The starting design is a nanobody set against tRNA pseudouridine synthase C, an enzyme that converts uridine to pseudouridine in tRNA.

Target sequence: MLEILYRDEYLVAINKPSGLLVHKSFYAGTADTYAVQELKKQIGQKVHPVHRLDRKTSGVLLFTLDKETLRTMSDQFATREVEKKYIAILRGWTKEQETIDYDLINENEVKQNAVTYYRRLQTSEISLPFLKHQTSRYCLVEAIPETGRFHQLRKHFKHILHPILGCRKHGCNKQNKLLLQTFNMTRMPLHALQLTFTHPVSDERITVTATIDEEFKNVGDLLGLDLNAYVKDH

Starting nanobody: EVQLVESGGGLVQPGGSLRLSCAASGFTLSDYYMSWVRQAPGKGLEWIGRISILGSTYYNPSLKSLVTISRDNSKNTLYLQMNSLRAEDTATYYCARRRPRSSEYDYWGQGTTVTVSS

Backbone model:
Amino acid sequence: MLEILYRDEYLVAINKPSGLLVHKSFYAGTADTYAVQELKKQIGQKVHPVHRLDRKTSGVLLFTLDKETLRTMSDQFATREVEKKYIAILRGWTKEQETIDYDLINENEVKQNAVTYYRRLQTSEISLPFLKHQTSRYCLVEAIPETGRFHQLRKHFKHILHPILGCRKHGCNKQNKLLLQTFNMTRMPLHALQLTFTHPVSDERITVTATIDEEFKNVGDLLGLDLNAYVKDH
Amino acid sequence: EVQLVESGGGLVQPGGSLRLSCAASGFTLSDYYMSWVRQAPGKGLEWIGRISILGSTYYNPSLKSLVTISRDNSKNTLYLQMNSLRAEDTATYYCARRRPRSSEYDYWGQGTTVTVSS
């Protein structure tokens, strides 16, 4: 049962769990499930995803309930009308803030403009030896991508040598293996925390916020990072 | 200096059609979201529709079948085509501009009046 964060007669936003694909793709595995199919089943009507999140990324995912609304909302994503805010746990300590303006190369070797702003929210250092160091350092960041390229945050954080933990394609395999062996940690801590957009009818700015799951929270606990601000109140 | 000037209003009979123009100066029309809004006598503002920076249009569902918004970037002009006009479409019609990521319209035209009457 998908958590619905916002719903009206035009739009539905969910908190996508980690591990769920948005829709069927050429590279989807046989055991994969899809957010489009699950949401359609749950609310009893056809839904159209406006954007995508990676399979292992959790957080705010927006759908429309008709194709006319899909067209206008897709334009918002293409023109920087939408504001996206993520949180992530990175290996090491980044700068306090930085704009990463670094073109990314897609799988067809086409260079694409990509810009990500991030701000470091917390740092930690725990007694976990890694390579020649006696401790391991981590940080929690807030990330605001101004563009929406494939794996953009994962690639940008790798580029600055502070990859997102648990990321297989664009991460640190040695660190990921250490964390798996030490803590049984398999979760990639990347979460689409907030999405701000303009309502297609009322023209009001709407912000949808998604809380993190217990698995993400536990990653923070194990690594000395306080994520209580991002969990659901009970 | 930013200006928006509406034109093309006037008296039209029920069932008629009319095209309104909004000439923009002091800025590039396609850098902004542009809306048409109307105000009937003694009534509040009613949003008609919007054209995005990329040219996508979206309309008030109650007016969707009656109106078409377009623009001509070479003339820096926004248009509102209205068809099958009725007495309740009598209003002053305004164009307005909005920056991306803002809910506020920072410049409005002075309006052009449409009267639908026998």
């Amino acid at each position: 049962m998908l958590e619905i964060l916002y719903r009206d007669e035009y739009l539905v936003a969910i908190n996508k769990p980690s591990g769920l694909l948005v829709h069927k793709s050429f590279y989807a595995g046989t055991a994969d499930t899809y957010a489009v199919q699950e949401l359609k089943k749950q609310i009893g009507q056809k839904v159209h995803p406006v954007h995508r999140l990676d399979r292992k990324t959790s957080g705010v995912l927006l759908f429309t309930l008709d194709k006319e609304t899909l067209r206008t909302m897709s334009d918002q994503f293409a023109t920087r009308e939408v504001e996206k805010k993520y949180i992530a746990i990175l290996r090491g300590w980044t700068k306090e803030q930085e704009t990463i303006d670094y073109d990314l190369i897609n799988e067809n070797e086409v260079k694409q403009n990509a810009v990500t702003y991030y701000r470091r929210l917390q740092t930690s250092e725990i007694s976990l030896p890694f390579l020649k160091h006696q401790t391991s350092r981590y940080c929690l960041v807030e990330a605001i991508p101004e563009t929406g390229r494939f794996h953009q945050l994962r690639k940008h954080f790798k580029h600055i040598l502070h990859p997102i933990l648990g990321c297989r394609k664009h991460g640190c395999n040695k660190q990921n293996k250490l964390l798996l062996q030490t803590f049984n940690m398999t979760r990639m801590p990347l979460h689409a925390l907030q999405l701000t957009f303009t309502h297609p009818v009322s023209d009001e700015r709407i912000t949808v916020t998604a809380t993190i799951d217990e698995e993400f929270k536990n990653v923070g606990d194990l690594l000395g990072l306080d994520l209580n601000a991002y969990v659901k109140d009970h | 200096e930013v200006q928006l000037v509406e034109s093309g209003g006037g008296l039209v009979q029920p069932g008629g059609s009319l095209r309104l123009s909004c000439a923009a100066s002091g800025f590039t029309l396609s850098d902004y979201y542009m809306s048409w809004v109307r105000q009937a006598p003694g009534k509040g503002l009613e949003w008609i529709g919007r054209i995005s920076i990329l040219g996508s249009t979206y309309y008030n569902p109650s007016l969707k079948s009656l109106v078409t918004i377009s623009r001509d970037n070479s003339k820096n002009t926004l248009y509102l085509q209205m068809n099958s006009l009725r007495a309740e479409d009598t209003a002053t019609y305004y164009c307005a501009r909005r920056r991306p990521r803002s809910s506020e319209y920072d410049y409005w035209g002075q309006g052009t009046t449409v009267t639908v009457s026998s």

Residues are numbered sequentially along each chain, without an antibody numbering scheme. The nanobody sits on a largely acidic surface. Its CDR2 lies along the target helix bearing Glu68, Thr72 and Asp75, and also reaches Pro200, Val201 and Asp203. CDR3 directs Arg98 and Arg101 toward a group of target carboxylates, including Glu81, Glu83 and Asp203. Tyr33 of CDR1 and the framework residues Trp47 and Lys64 complete the binder's side of the interface.

All structures and binding effects here are computed, and none has been measured in an experiment. Each design makes one edit to the reference, meaning the best design so far, which is initially the starting nanobody.

## Design 1: Tyr33His

In CDR1, Tyr33 hydrogen-bonds to the target's Thr79 and rests against Glu81. With histidine in its place, computed binding goes down. The variant cannot be placed reliably on the target, so its contacts are unknown, but the smaller ring may fall short of the tyrosine's partners.

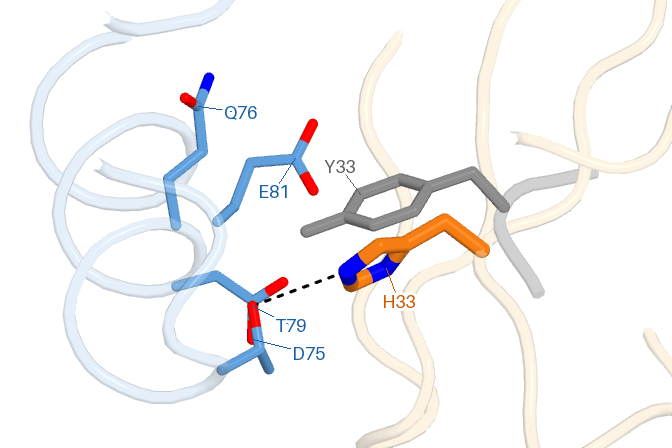
Tyr33His, with the old side chain in gray, the new one in orange, and target residues Asp75, Gln76, Thr79 and Glu81 in blue. The close-ups each come from a single predicted structure, whose polar contacts are dashed; only those that persist from model to model count as bonds in the text.

## Design 2: Arg98Tyr

Arg98 in CDR3 forms salt bridges with the target's Glu81 and Asp203. The tyrosine variant is expected to be a much weaker binder. No dependable model of the complex emerges, though removing a positive charge from between these carboxylates is a plausible cause.

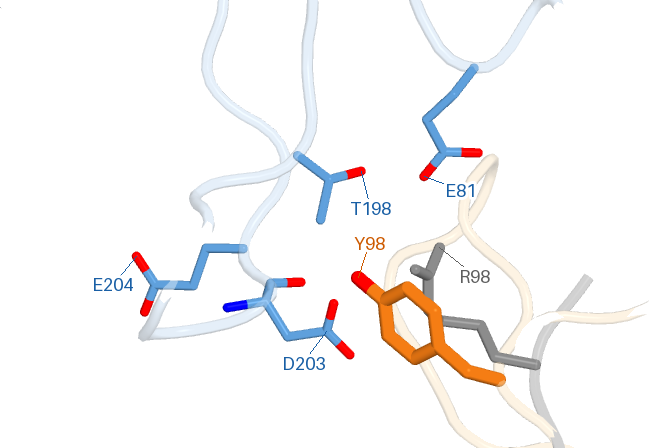
Arg98Tyr, laid onto the earlier design's pose, with target residues Glu81, Thr198, Asp203 and Glu204.

## Design 3: Leu54Gln

Leu54 of CDR2 lies against Asp75 and Thr79 on the target helix. Changing it to glutamine is predicted to be harmful. The resulting arrangement is uncertain. Even polar residues offer carbon surfaces, and leucine may cover these better than a flexible amide does.

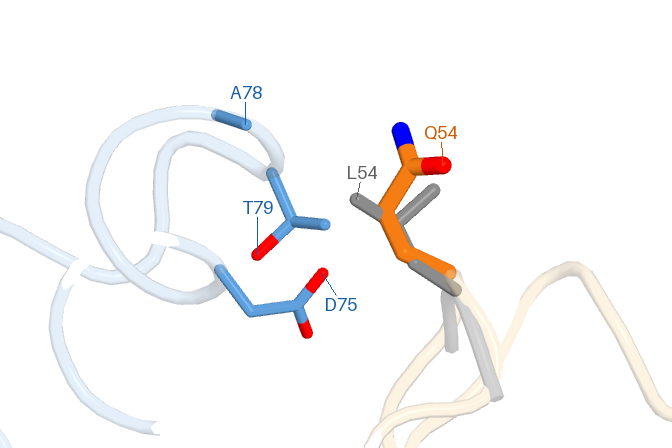
Leu54Gln beside target residues Asp75, Ala78 and Thr79.

## Design 4: Arg98His

This edit puts histidine in place of the CDR3 arginine that pairs with the target's Glu81 and Asp203. Predicted binding is far weaker, and the model gives no trustworthy placement. Histidine is short and mostly uncharged at neutral pH, so, like tyrosine, it probably cannot supply a positive charge where arginine does.

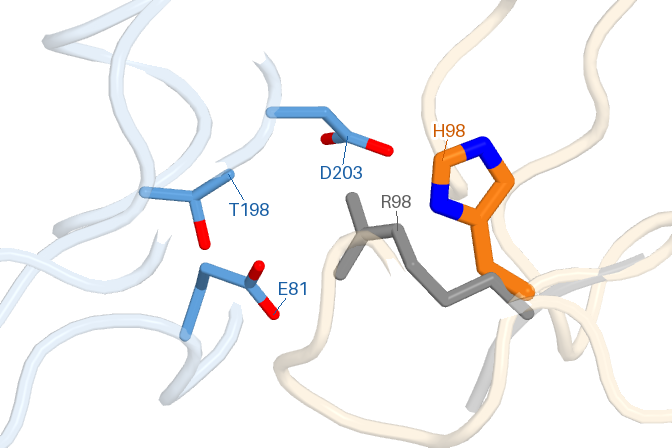
Arg98His, laid onto the earlier design's pose, with target residues Glu81, Thr198 and Asp203.

## Design 5: Thr57Ser

Thr57 in CDR2 only grazes the target's Arg71. Trimming it to serine is predicted to be harmless but brings no gain, so the starting design remains the reference. The serine's backbone hydrogen-bonds to Arg71, while the binder's Arg101 loses a salt bridge to target Glu146. The threonine methyl group seems to matter little.

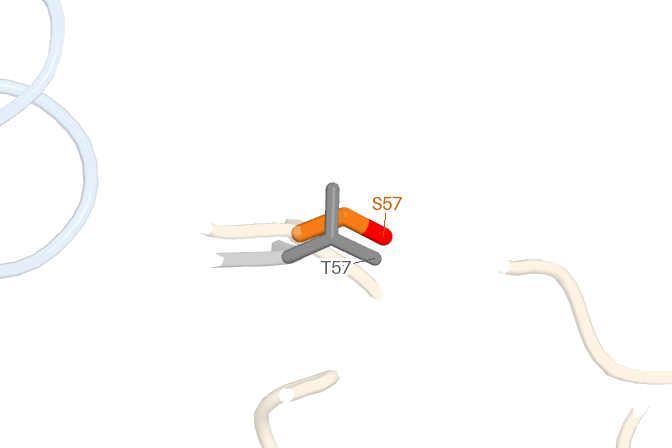
Thr57Ser, with no target residue near enough to be drawn.

## Design 6: Tyr58Gln

Tyr58 of CDR2 sits between the target's helix and a loop, touching Glu68, Thr72, Pro200 and Val201 and hydrogen-bonding to Thr69. With glutamine here, computed binding goes up sharply, and this design becomes the reference.

Gln58 keeps all those contacts and adds a hydrogen bond to Thr72. Nearby, the binder's Ser56 settles against target Arg71 and Thr72, and its Arg50 gains a hydrogen bond to the Val201 backbone. The links from binder Tyr33 to target Thr79 and from binder Arg101 to target Glu146 are lost. The slimmer amide, which can both donate and accept hydrogen bonds, probably lets CDR2 fit more closely.

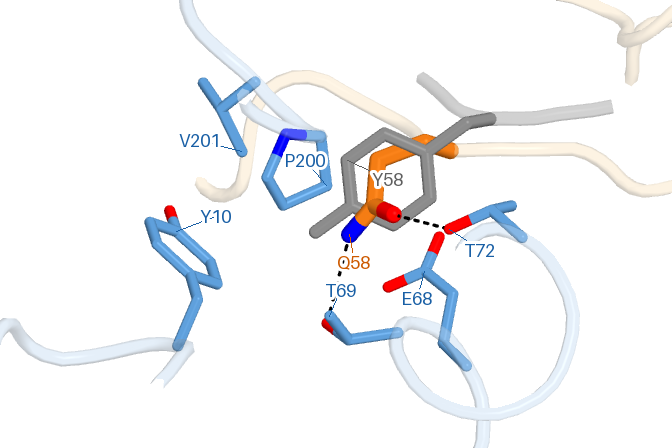
Tyr58Gln among target residues Tyr10, Glu68, Thr69, Thr72, Pro200 and Val201.

## Design 7: Pro100Asp

Pro100 in CDR3 makes only glancing contact with the target's Glu81. Aspartate at this position is expected to hurt badly. It brings a negative charge close to Glu81, and a new contact between binder Ser52 and target Asp75 does not compensate. Repulsion is a likely cause, perhaps along with the loss of proline's stiffness.

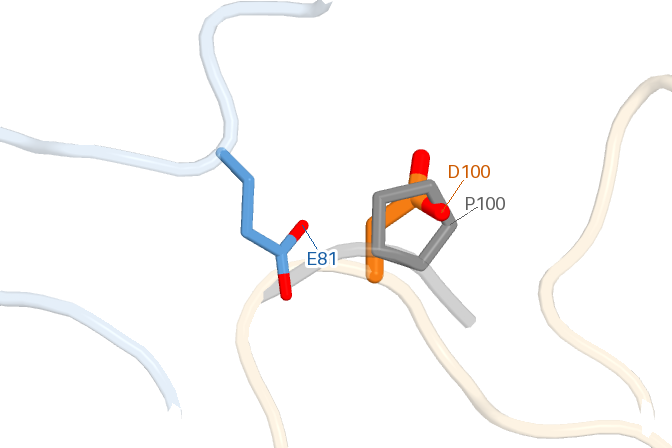
Pro100Asp next to the target's Glu81.

## Design 8: Thr57Ala

In the current reference, Thr57 of CDR2 lightly brushes the target's Glu68 and Thr72. Alanine leaves computed binding about the same and is not carried forward. It brushes the same residues, while binder Ser52 gains contact with target Asp75 and binder Gln58 hydrogen-bonds to Glu68. As with serine, the side chain at 57 appears to contribute little.

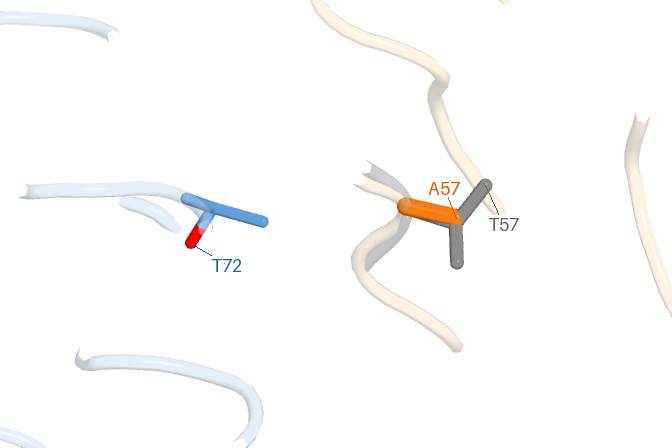
Thr57Ala near the target's Thr72.

## Design 9: Ser52Lys

Ser52 in CDR2 hydrogen-bonds to the target's Asp75. Swapping it for lysine makes predicted binding much weaker, and the variant finds no reliable position on the target. Lysine could in principle pair with aspartate, but it is probably too long for a gap that serine already spans.

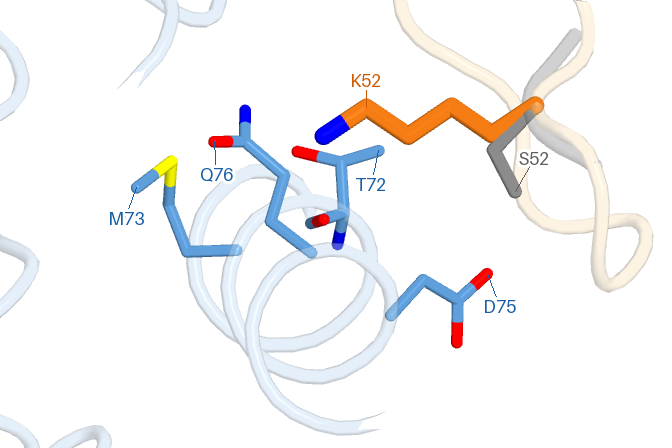
Ser52Lys, laid onto the earlier design's pose, with target residues Thr72, Met73, Asp75 and Gln76.

## Design 10: Arg50Tyr

Arg50 of CDR2 forms a salt bridge with the target's Asp203 and hydrogen-bonds to the backbone of Pro200 and Val201. Tyrosine here is predicted to be very harmful. The modeled complex is too uncertain to read, but a neutral ring with one hydroxyl is unlikely to replace both the charge and the hydrogen-bond donors of arginine.

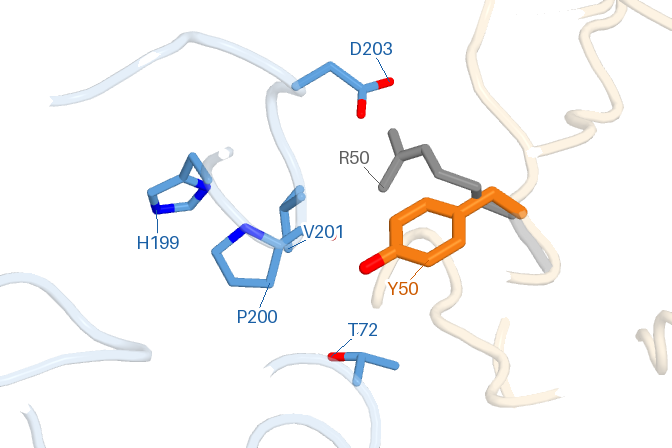
Arg50Tyr, laid onto the earlier design's pose, with target residues including Pro200, Val201 and Asp203.

## Design 11: Ser52Thr

Threonine adds a methyl group to the CDR2 serine that hydrogen-bonds to the target's Asp75. The result is expected to be a stronger binder and becomes the reference, now carrying Ser52Thr/Tyr58Gln.

Thr52 keeps the hydrogen bond and also nestles against target Thr72 and Asp75. It seems to fill a small space that could not hold lysine. Elsewhere in the binder, Gln58 gains a hydrogen bond to target Glu68. The binder's contacts with target Glu81 also rearrange: Tyr33 hydrogen-bonds to it and Pro100 presses against it, while Arg98 gives up its salt bridge there.

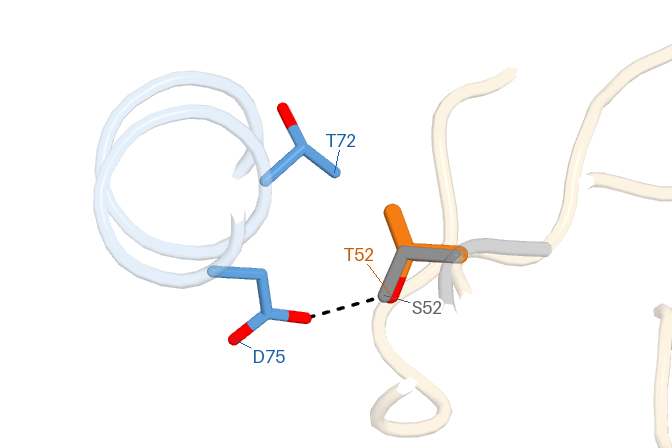
Ser52Thr with target residues Thr72 and Asp75.

## Design 12: Tyr59Glu

Tyr59 in CDR2 hydrogen-bonds through its backbone to the target's Glu68. When it becomes glutamate, computed binding goes down steeply. Glu59 has no lasting contact with the target, and neighboring Gln58 loses its own hydrogen bond to Glu68, although binder Arg98 regains its bridge to target Glu81. The added negative charge may push this stretch away from Glu68, or the ring may have supported the local backbone.

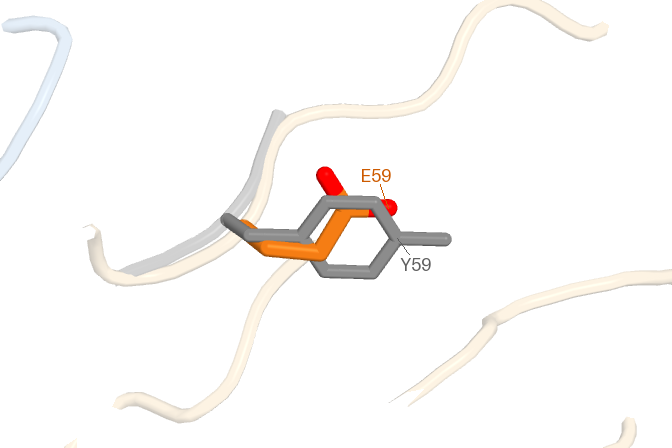
Tyr59Glu, with the old binder laid onto the new pose and no target residue close enough to draw.

## Design 13: Asp31Arg

Asp31 sits in CDR1 and has no consistent contact with the target. Reversing its charge with arginine is expected to hurt considerably. Arg31 finds no regular partner either, and the contacts do not explain the result.

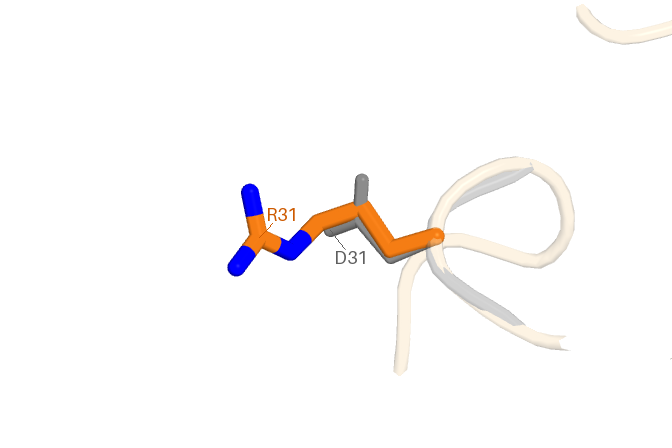
Asp31Arg, with the old binder laid onto the new pose and no target residue within drawing range.

## Design 14: Gln58Tyr

Gln58 of CDR2 now hydrogen-bonds to the target's Glu68, Thr69 and Thr72 and lies against Pro200 and Val201. Restoring the original tyrosine makes predicted binding far weaker. This variant has no well-defined placement, but the outcome agrees with design 6: glutamine is preferred whether the binder has serine or threonine at 52, probably for its smaller bulk and versatile amide.

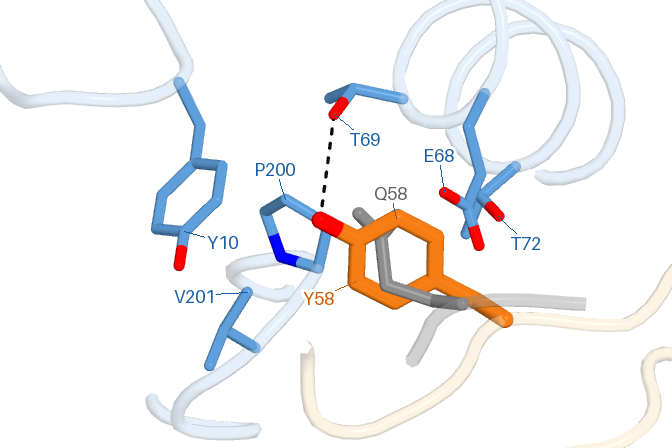
Gln58Tyr among target residues Tyr10, Glu68, Thr69, Thr72, Pro200 and Val201.

## Design 15: Ser56Tyr

Ser56 in CDR2 is tucked against the target's Arg71 and Thr72, and both its backbone and its hydroxyl hydrogen-bond to Asp75. A tyrosine here is predicted to be strongly harmful. How the variant would sit is unclear, though a large ring probably has no room so close to the helix.

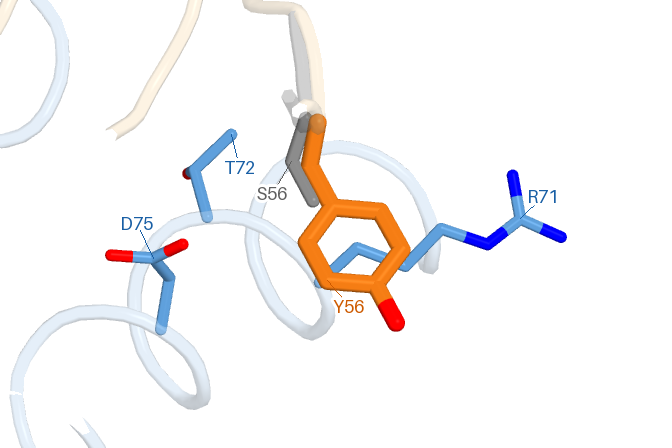
Ser56Tyr beside target residues Arg71, Thr72 and Asp75.

## Design 16: Tyr33Lys

Tyr33 of CDR1 now both leans on the target's Glu81 and hydrogen-bonds to it. With lysine instead, the design is expected to be a much weaker binder. Lys33 does form a salt bridge with Glu81, but the binder's Pro100 and Arg101 no longer fit snugly against that residue, and Arg101 also loses its packing with target Arg205. Together with the histidine result, this suggests that tyrosine helps shape the patch in a way that charge alone cannot.

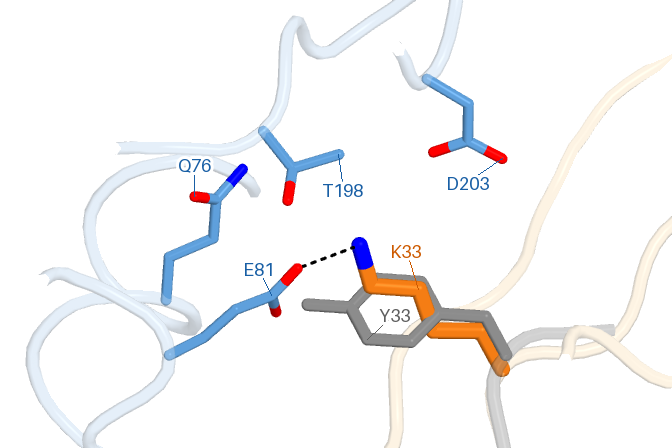
Tyr33Lys with target residues Gln76, Glu81, Thr198 and Asp203.

## Design 17: Pro100Leu

Pro100 of CDR3 rests against the target's Glu81 in the reference. Computed binding goes down when leucine replaces it, so proline stays. Leu100 still touches Glu81 and binder Arg98 recovers its salt bridge there, but the hydrogen bonds from binder Tyr33 to Glu81 and from binder Gln58 to target Glu68 disappear. Since aspartate is also unfavorable, proline's constraint on the loop may matter in itself.

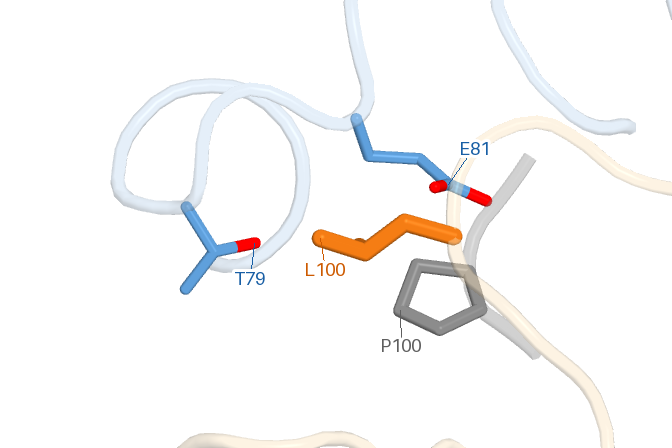
Pro100Leu near target residues Thr79 and Glu81.

## The overall best design

The best design is design 11, Ser52Thr/Tyr58Gln. Its predicted binding is far stronger than that of the starting nanobody, and its interface is modeled with confidence.

Final nanobody: EVQLVESGGGLVQPGGSLRLSCAASGFTLSDYYMSWVRQAPGKGLEWIGRITILGSTQYNPSLKSLVTISRDNSKNTLYLQMNSLRAEDTATYYCARRRPRSSEYDYWGQGTTVTVSS

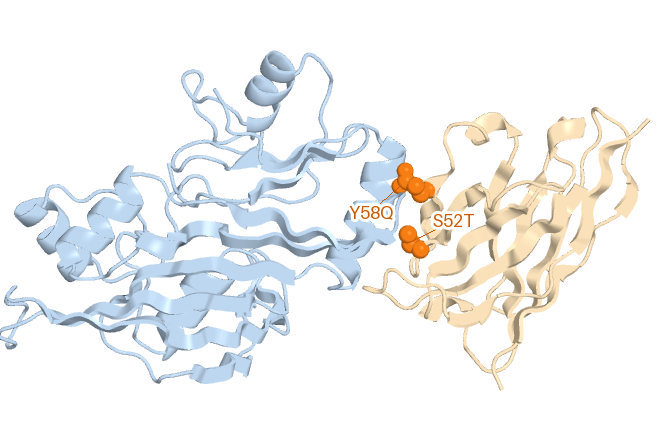
The whole final complex, with the target in pale blue, the binder in pale orange, and the Ser52Thr/Tyr58Gln side chains as orange spheres.

## What this target wants from a binder

Along the target helix, the predictions favor a close-fitting CDR2 with modestly sized polar side chains. The binder's Gln58 hydrogen-bonds to target Glu68, Thr69 and Thr72, while its Thr52 and Ser56 hold target Asp75. Leucine is preferred to glutamine at binder position 54, and position 57 accepts serine or alanine with little change.

Around the target's Asp203, the predictions favor arginine at binder positions 50 and 98, and beside target Glu81 they favor the binder's Tyr33 and Pro100. Trp47, Lys64, Arg101, Ser103 and Tyr105 of the binder also make contacts, but no edit tests their importance.

The changes to avoid in the binder, by the same predictions, are long or bulky side chains at 52 and 56, tyrosine at 58, rings in place of Arg50 or Arg98, and acidic residues at 59 or 100. Simply adding positive charge does not suit this acidic site either, since lysine at 33 or 52 and arginine at 31 each lower computed binding sharply. Both predicted gains come from neutral side chains that keep an existing hydrogen bond and appear to improve the fit around it.